Designing a minibinder for a PTS sugar transporter subunit IIA

The starting design is a helical, 69-residue minibinder against PTS sugar transporter subunit IIA from a Rhodanobacteraceae bacterium. All structures and binding effects here are computed, with no experimental measurement behind them.

Target sequence: MRLSHLLSFDRIVLAHAASDRDAVLQQLAALLSSRDHPQDALYAALRRRELGSSTALGDGVAIPHTRVEQLDKPLAAFVTTRSGVDFQAPDDVPVDLFFALLVPAHATSEHLAILAEFAECFSDAAVRELCAMRANHNASSTFSAIP

Starting binder: GLEEFKKELDSFLERIKNAPPSERNKIRDEMFKVGIKTIEEVEKSGYDPDDFKDLLEYTFVDALKVIRQ

Predicted structure:
């Protein structure tokens, strides 16, 4: 599955001004929200998951995620921030690339595979650099850098 | 129970840390398969599997952190 198939342009925000974890999680929740899944509920779920164990992978990347009831298929959002945000990363590097994922509560294997693919994708410094360099460009350019 | 499951998952994480990079994804996938079987057994016994699902998910993400290093 190509990761770009999980994103749409209305769920991509580049060069976001957020400077702390909760502000980033609120922006991600807003992008993922719908009539059936309000922002406040998604924020609470994302925050609860993050507090259990940080989703920061190192090298400025995090993969916030949560299981969601009554969701038919996975839904993703992508945010870059103007400056790094403290996300308790294992390498102590502030995070400025956030790939968020909502998964159906009954899907135990699908979302882990998606997260693994994303972690491998962003282990490539060229991919990270393309996303960071294009933070001030339109979403189309950044979307093309995501494999 | 849950404590025993945690010890098993932690053992997989140690195996990943000590393995050559080329073998780490295979060990992670083995951990995942074992974890899924345990969750299925919990569900068949009529218990709520959520704590087991959370633990597997958290440990899988920790494995991704290790594999990237």

The binder docks mainly through helix 3. Its Asp54 and Glu57 form salt bridges with target Arg67, and Glu57 also engages target Arg49 and His65. Binder Phe60 and Leu64, with Phe32 from helix 2, cover the target helix bearing Leu112, Leu115 and Ala116. Binder Lys65 and Arg68 reach the target loop spanning Ser54 to Asp59. Each candidate changes the current lead, initially this design.

1. What do Glu57Gln and Leu64Gln do in helix 3? Result: Predicted affinity falls. No reliable pose emerges, so explanations are inferences: Gln57 lacks the charge that pairs with target Arg49 and Arg67, and Gln64 brings a polar group to a hydrophobic patch.

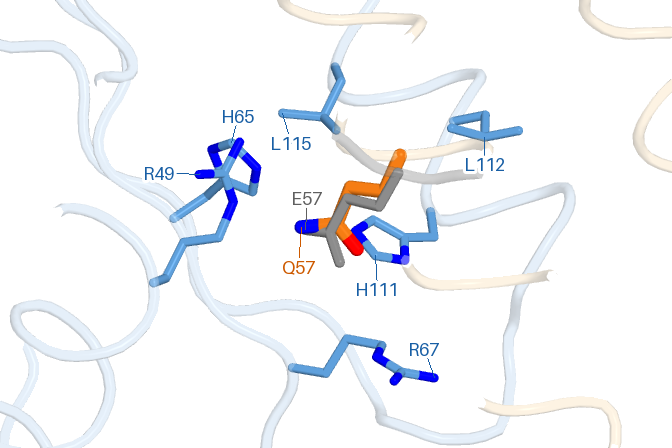
Glu57Gln near target Arg49, His65 and Arg67, with the old side chain gray, the new one orange and target residues blue. Dashes in these pictures mark polar contacts in a single prediction; some don't hold up in repeat predictions, and the text doesn't count them.

2. How do Asn25Gln, Glu57Pro and Lys65Glu fare together? Result: The candidate ranks far worse. Its placement is uncertain. Proline cannot form salt bridges and may distort helix 3, Glu65 reverses a charge beside the target loop, and Gln25 may disturb a hydrogen bond to target Glu120.

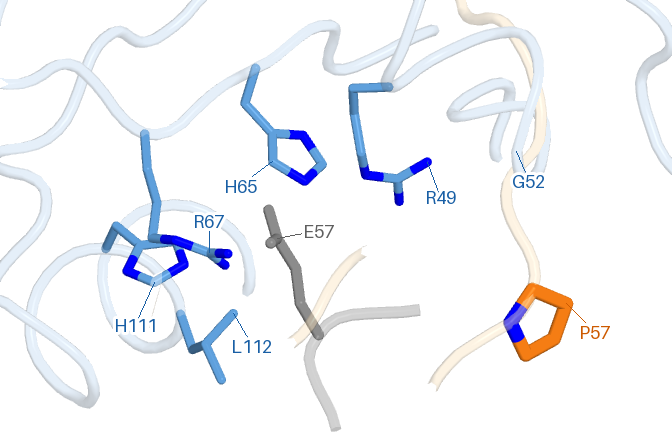
Glu57Pro overlaid on the lead's pose, near target Arg49, His65 and Arg67.

3. What about Asp54Ser, Glu57Gln and Val61Phe? Result: This combination underperforms in silico. There is no trustworthy pose, but removing both acids that pair with target Arg67 plausibly matters. The effect of enlarging the barely engaged Val61 cannot be separated out.

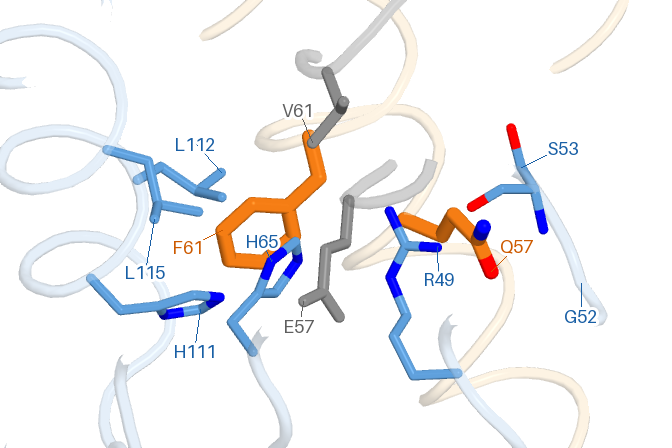
Val61Phe and Glu57Gln overlaid on the lead's pose, near target Arg49, His65 and Leu115.

4. How does Asp54Pro with Glu57His compare? Result: The pair is predicted to weaken binding. Docking is unresolved; the same acidic partners of target Arg67 disappear, and proline may also strain the helix.

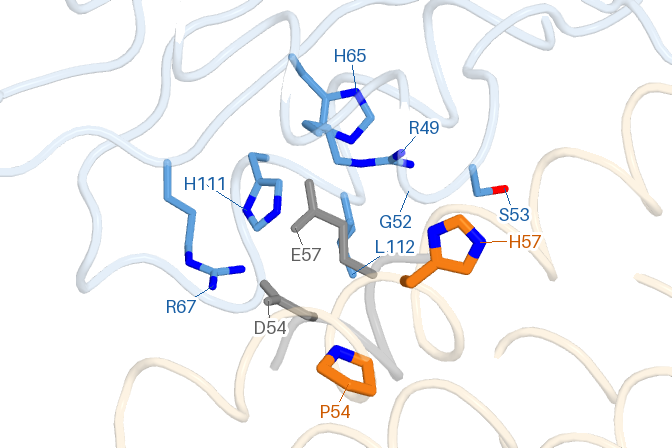
Glu57His and Asp54Pro overlaid on the lead's pose, near target Arg49 and Arg67.

5. What does Asp62Leu do alone? Result: Predicted affinity falls sharply. Binder Asp62 only grazes target Ser53, and the variant has no dependable pose, so contacts explain little. This spot may need a polar side chain.

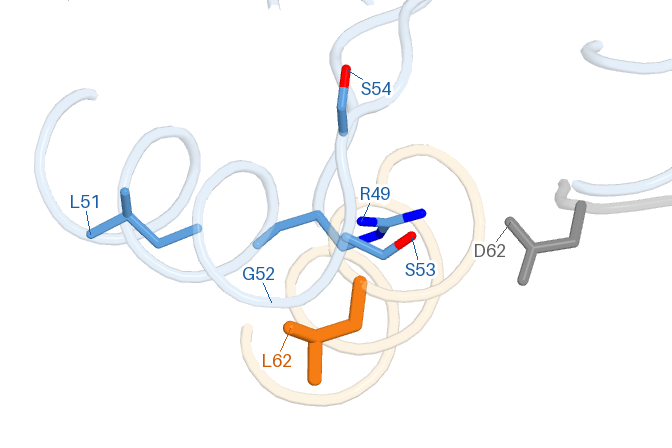
Asp62Leu overlaid on the lead's pose, beside target Ser53 and Ser54.

6. What follows from Phe32Leu, Tyr58Asn and Leu64Thr? Result: The ranking is essentially unchanged. The smaller Leu32 and Thr64 give up packing on the target helix, while Asn58 replaces ring packing with a hydrogen bond to target Arg49. Binder Glu57 switches its hydrogen bond from target His65 to His111. Gains may offset losses.

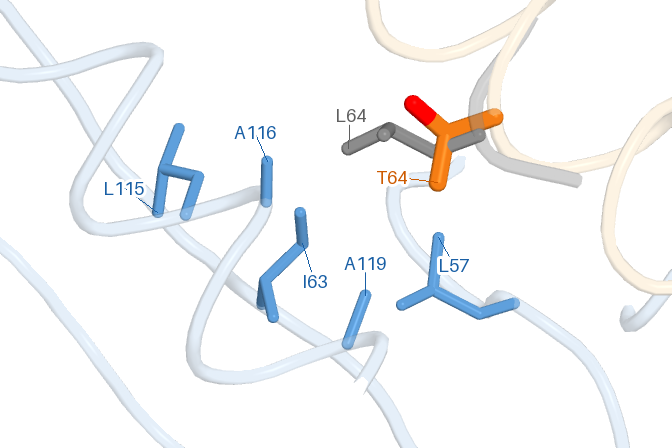
Leu64Thr near target Leu115, Ala116 and Ala119.

7. How does Phe32Leu fare alongside Glu57Arg? Result: It underperforms badly in silico. No clear pose is found. Leu32 is tolerated in candidate 6, so suspicion falls on Arg57, which would face the like-charged target Arg49 and Arg67.

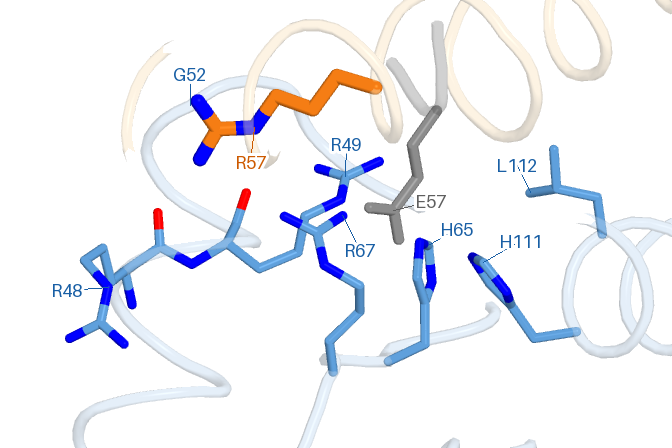
Glu57Arg overlaid on the lead's pose, near target Arg49 and Arg67.

8. What happens with Tyr58Ile? Result: Predicted affinity rises, making this the current lead. Isoleucine keeps the packing on target Arg49 and Gly52 but leaves Ser53. Binder Lys53 gains a hydrogen bond to the target's Ala105 backbone, and Glu57 trades its hydrogen bond with target His65 for one with His111. A compact hydrophobic side chain may let the helix seat better.

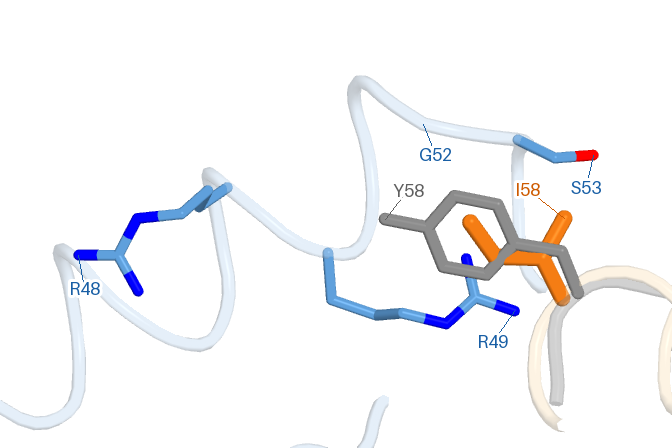
Tyr58Ile beside target Arg49, Gly52 and Ser53.

9. What does Val61Phe do by itself? Result: The candidate ranks about level with the lead. Where valine makes only glancing contact, the ring packs against target Thr55, Leu57, Ile63 and His65. However, binder Glu57 loses packing on target Arg67, and Ile58 on target Gly52, perhaps cancelling the gain.

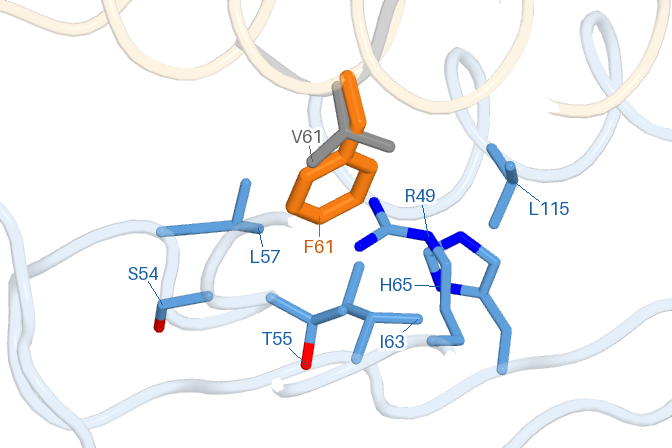
Val61Phe among target Thr55, Leu57, Ile63 and His65.

10. And Phe60Tyr together with Val61Phe? Result: Predicted affinity holds steady. Phe61 fills the same site and also reaches target Leu115, while Tyr60 keeps target Leu112 but loses Ala116. Binder Lys65 slips off target Pro90. Neither change is carried forward.

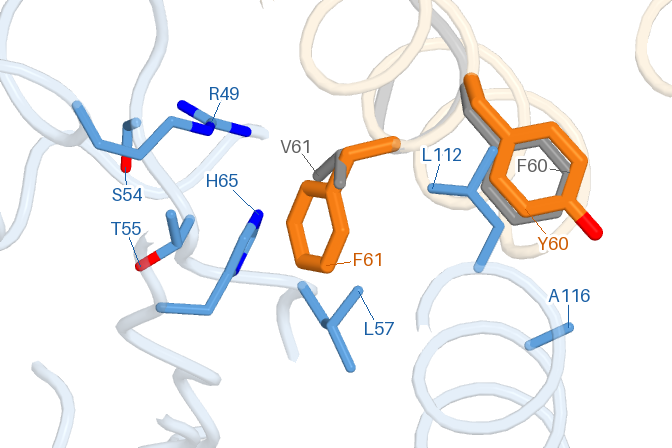
Val61Phe and Phe60Tyr near target Leu57, His65, Leu112 and Ala116.

11. Where do Glu57Tyr and Phe60Leu leave the design? Result: They are predicted to weaken binding greatly. The pose is uncertain, but tyrosine cannot keep the salt bridge to target Arg67, and leucine may cover target Leu112 and Ala116 less fully than a ring.

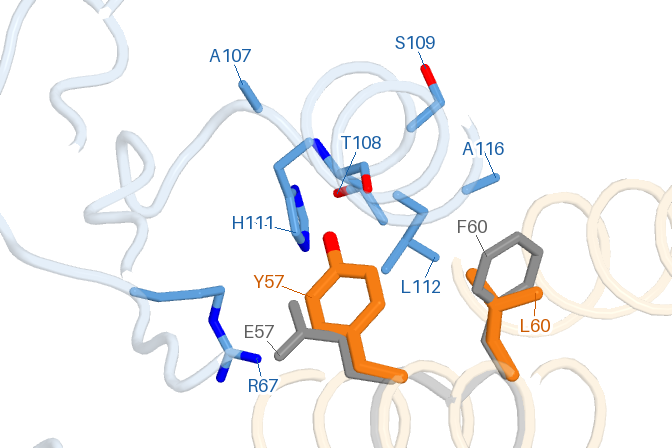
Glu57Tyr and Phe60Leu overlaid on the lead's pose, near target Arg67, Leu112 and Ala116.

12. What comes of Ile58Thr, Asp62Gln and Lys65Phe? Result: The trio ranks far worse. No credible pose is available. In the lead, binder Asp62 and Lys65 hydrogen-bond to target Ser53, and Lys65 also to the target's Ser54 backbone. Phenylalanine's side chain cannot do this, though the other changes may share the blame.

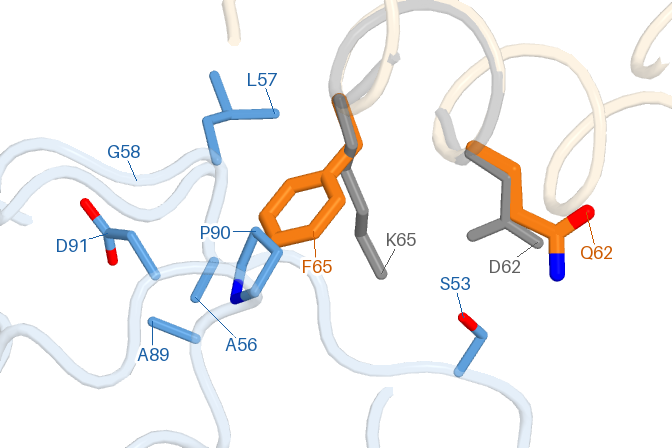
Lys65Phe and Asp62Gln overlaid on the lead's pose, near target Ser53, Leu57 and Pro90.

13. What if Glu57Asp and Asp62Glu exchange the acids' lengths? Result: The candidate outperforms in silico and becomes the current lead. The shorter Asp57 pairs with target Arg49 and His65 instead of Arg67 and His111, while Glu62 retains the hydrogen bond to target Ser53. Both charges survive, perhaps with a better fit, but neither change can be credited alone.

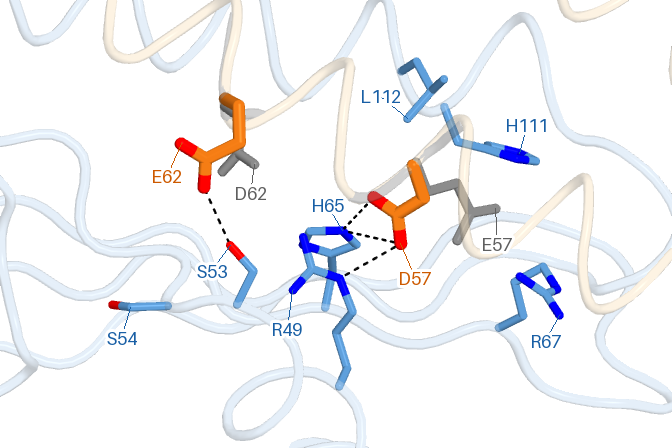
Glu57Asp and Asp62Glu near target Arg49, Ser53, His65 and Arg67.

14. How do Lys53Glu and Leu64Val perform? Result: Predicted affinity falls. Glu53 gains a salt bridge to target Arg67 and a hydrogen bond to target Thr108, but loses the bond to the target's Ala105 backbone. Val64 no longer packs on target Leu115 and Ala116. These losses may outweigh the new charge pair.

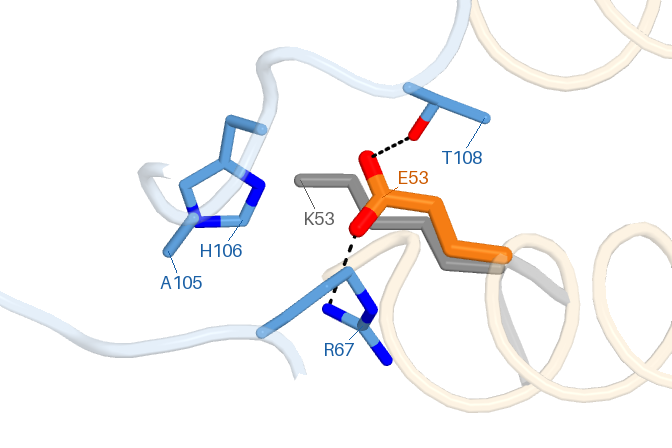
Lys53Glu near target Arg67, Ala105 and Thr108.

15. What does Val61Phe do in this lead? Result: Here it ranks worse. The ring again packs on target Thr55, Leu57, Ile63, His65 and Leu115, and binder Arg68 gains a hydrogen bond to the target's Phe122 backbone. The contacts do not explain the decline.

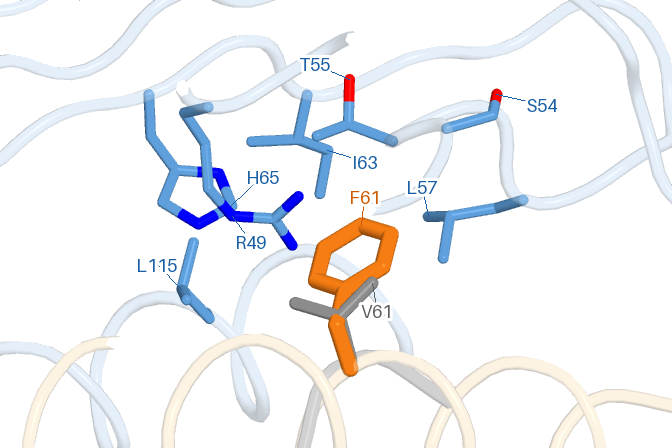
Val61Phe among target Thr55, Leu57, Ile63, His65 and Leu115.

16. What is the effect of Phe32Lys, Asp50Gly and Phe60Tyr? Result: Together they are predicted to strengthen binding and become the current lead. Lys32 still packs on target Leu112, presumably through its hydrocarbon stem, and Tyr60 covers target Leu112 and Ala116. Gly50 gives up a salt bridge to target Arg67, while binder Asp57 moves from target Arg49 and His65 to Arg67 and His111. Which change helps is unclear.

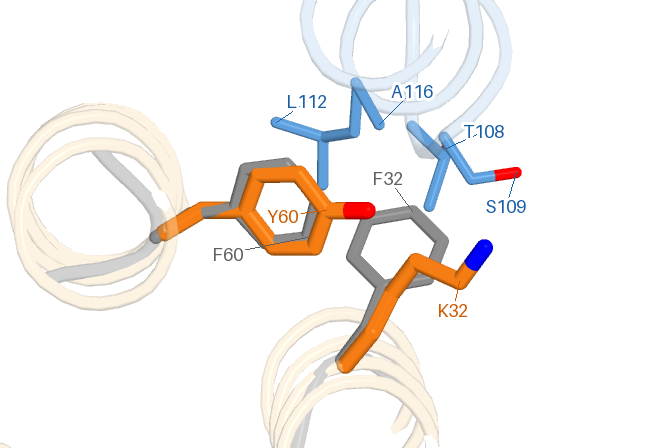
Phe32Lys and Phe60Tyr near target Ser109, Leu112 and Ala116.

17. How does Glu62Leu fare? Result: Predicted affinity falls steeply. Leucine loses the hydrogen bond to target Ser53 and finds no stable contact. Binder Lys65 also leaves target Pro90, and Arg68 loses its bond to the target's Gly58 backbone, suggesting that the acid helps hold this stretch against the loop.

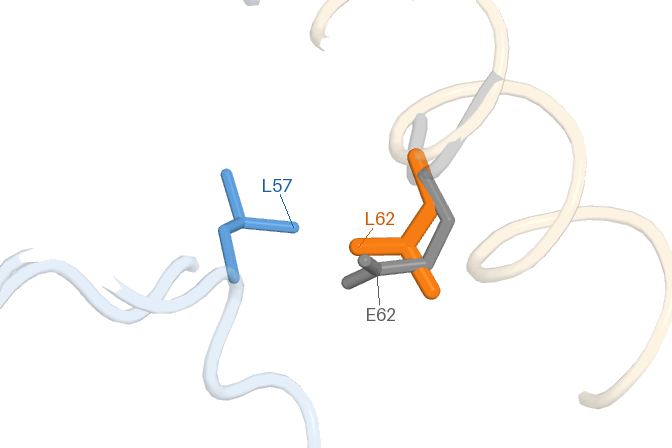
Glu62Leu with target Leu57, the earlier binder overlaid on the new pose.

The best design is candidate 16, which ranks far better than the start and has a confidently predicted interface. It carries Phe32Lys, Asp50Gly, Glu57Asp, Tyr58Ile, Phe60Tyr and Asp62Glu.

Final binder: GLEEFKKELDSFLERIKNAPPSERNKIRDEMKKVGIKTIEEVEKSGYDPGDFKDLLDITYVEALKVIRQ

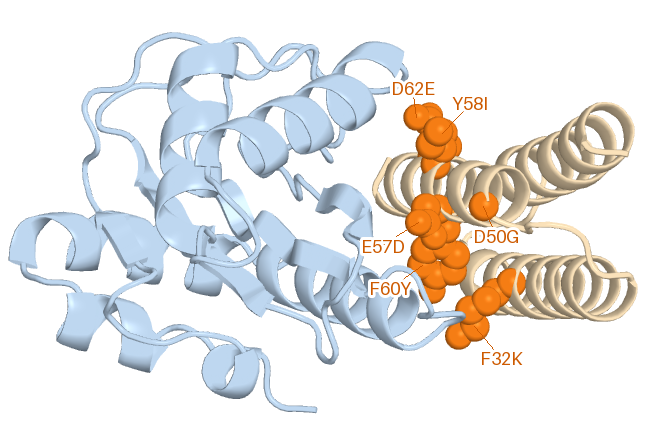
The final complex, with the target pale blue, the binder pale orange and side chains that differ from the start as orange spheres.

What does this target want from a binder? The predictions favor acids at binder position 57, facing target Arg49, Arg67 and the nearby histidines, and at 62, beside target Ser53. They favor compact isoleucine at 58, with an aromatic at 60 and leucine at 64 covering the target helix from Leu112 to Ala119. Binder Lys53, Lys65 and Arg68 supply hydrogen bonds to the target backbone, and Arg68 also pairs with target Asp59.

The predictions argue against leucine at 62 and against losing the acid at 57, although that loss is only tested alongside other changes. Phenylalanine at 61 adds contact without a predicted gain, so valine is enough there.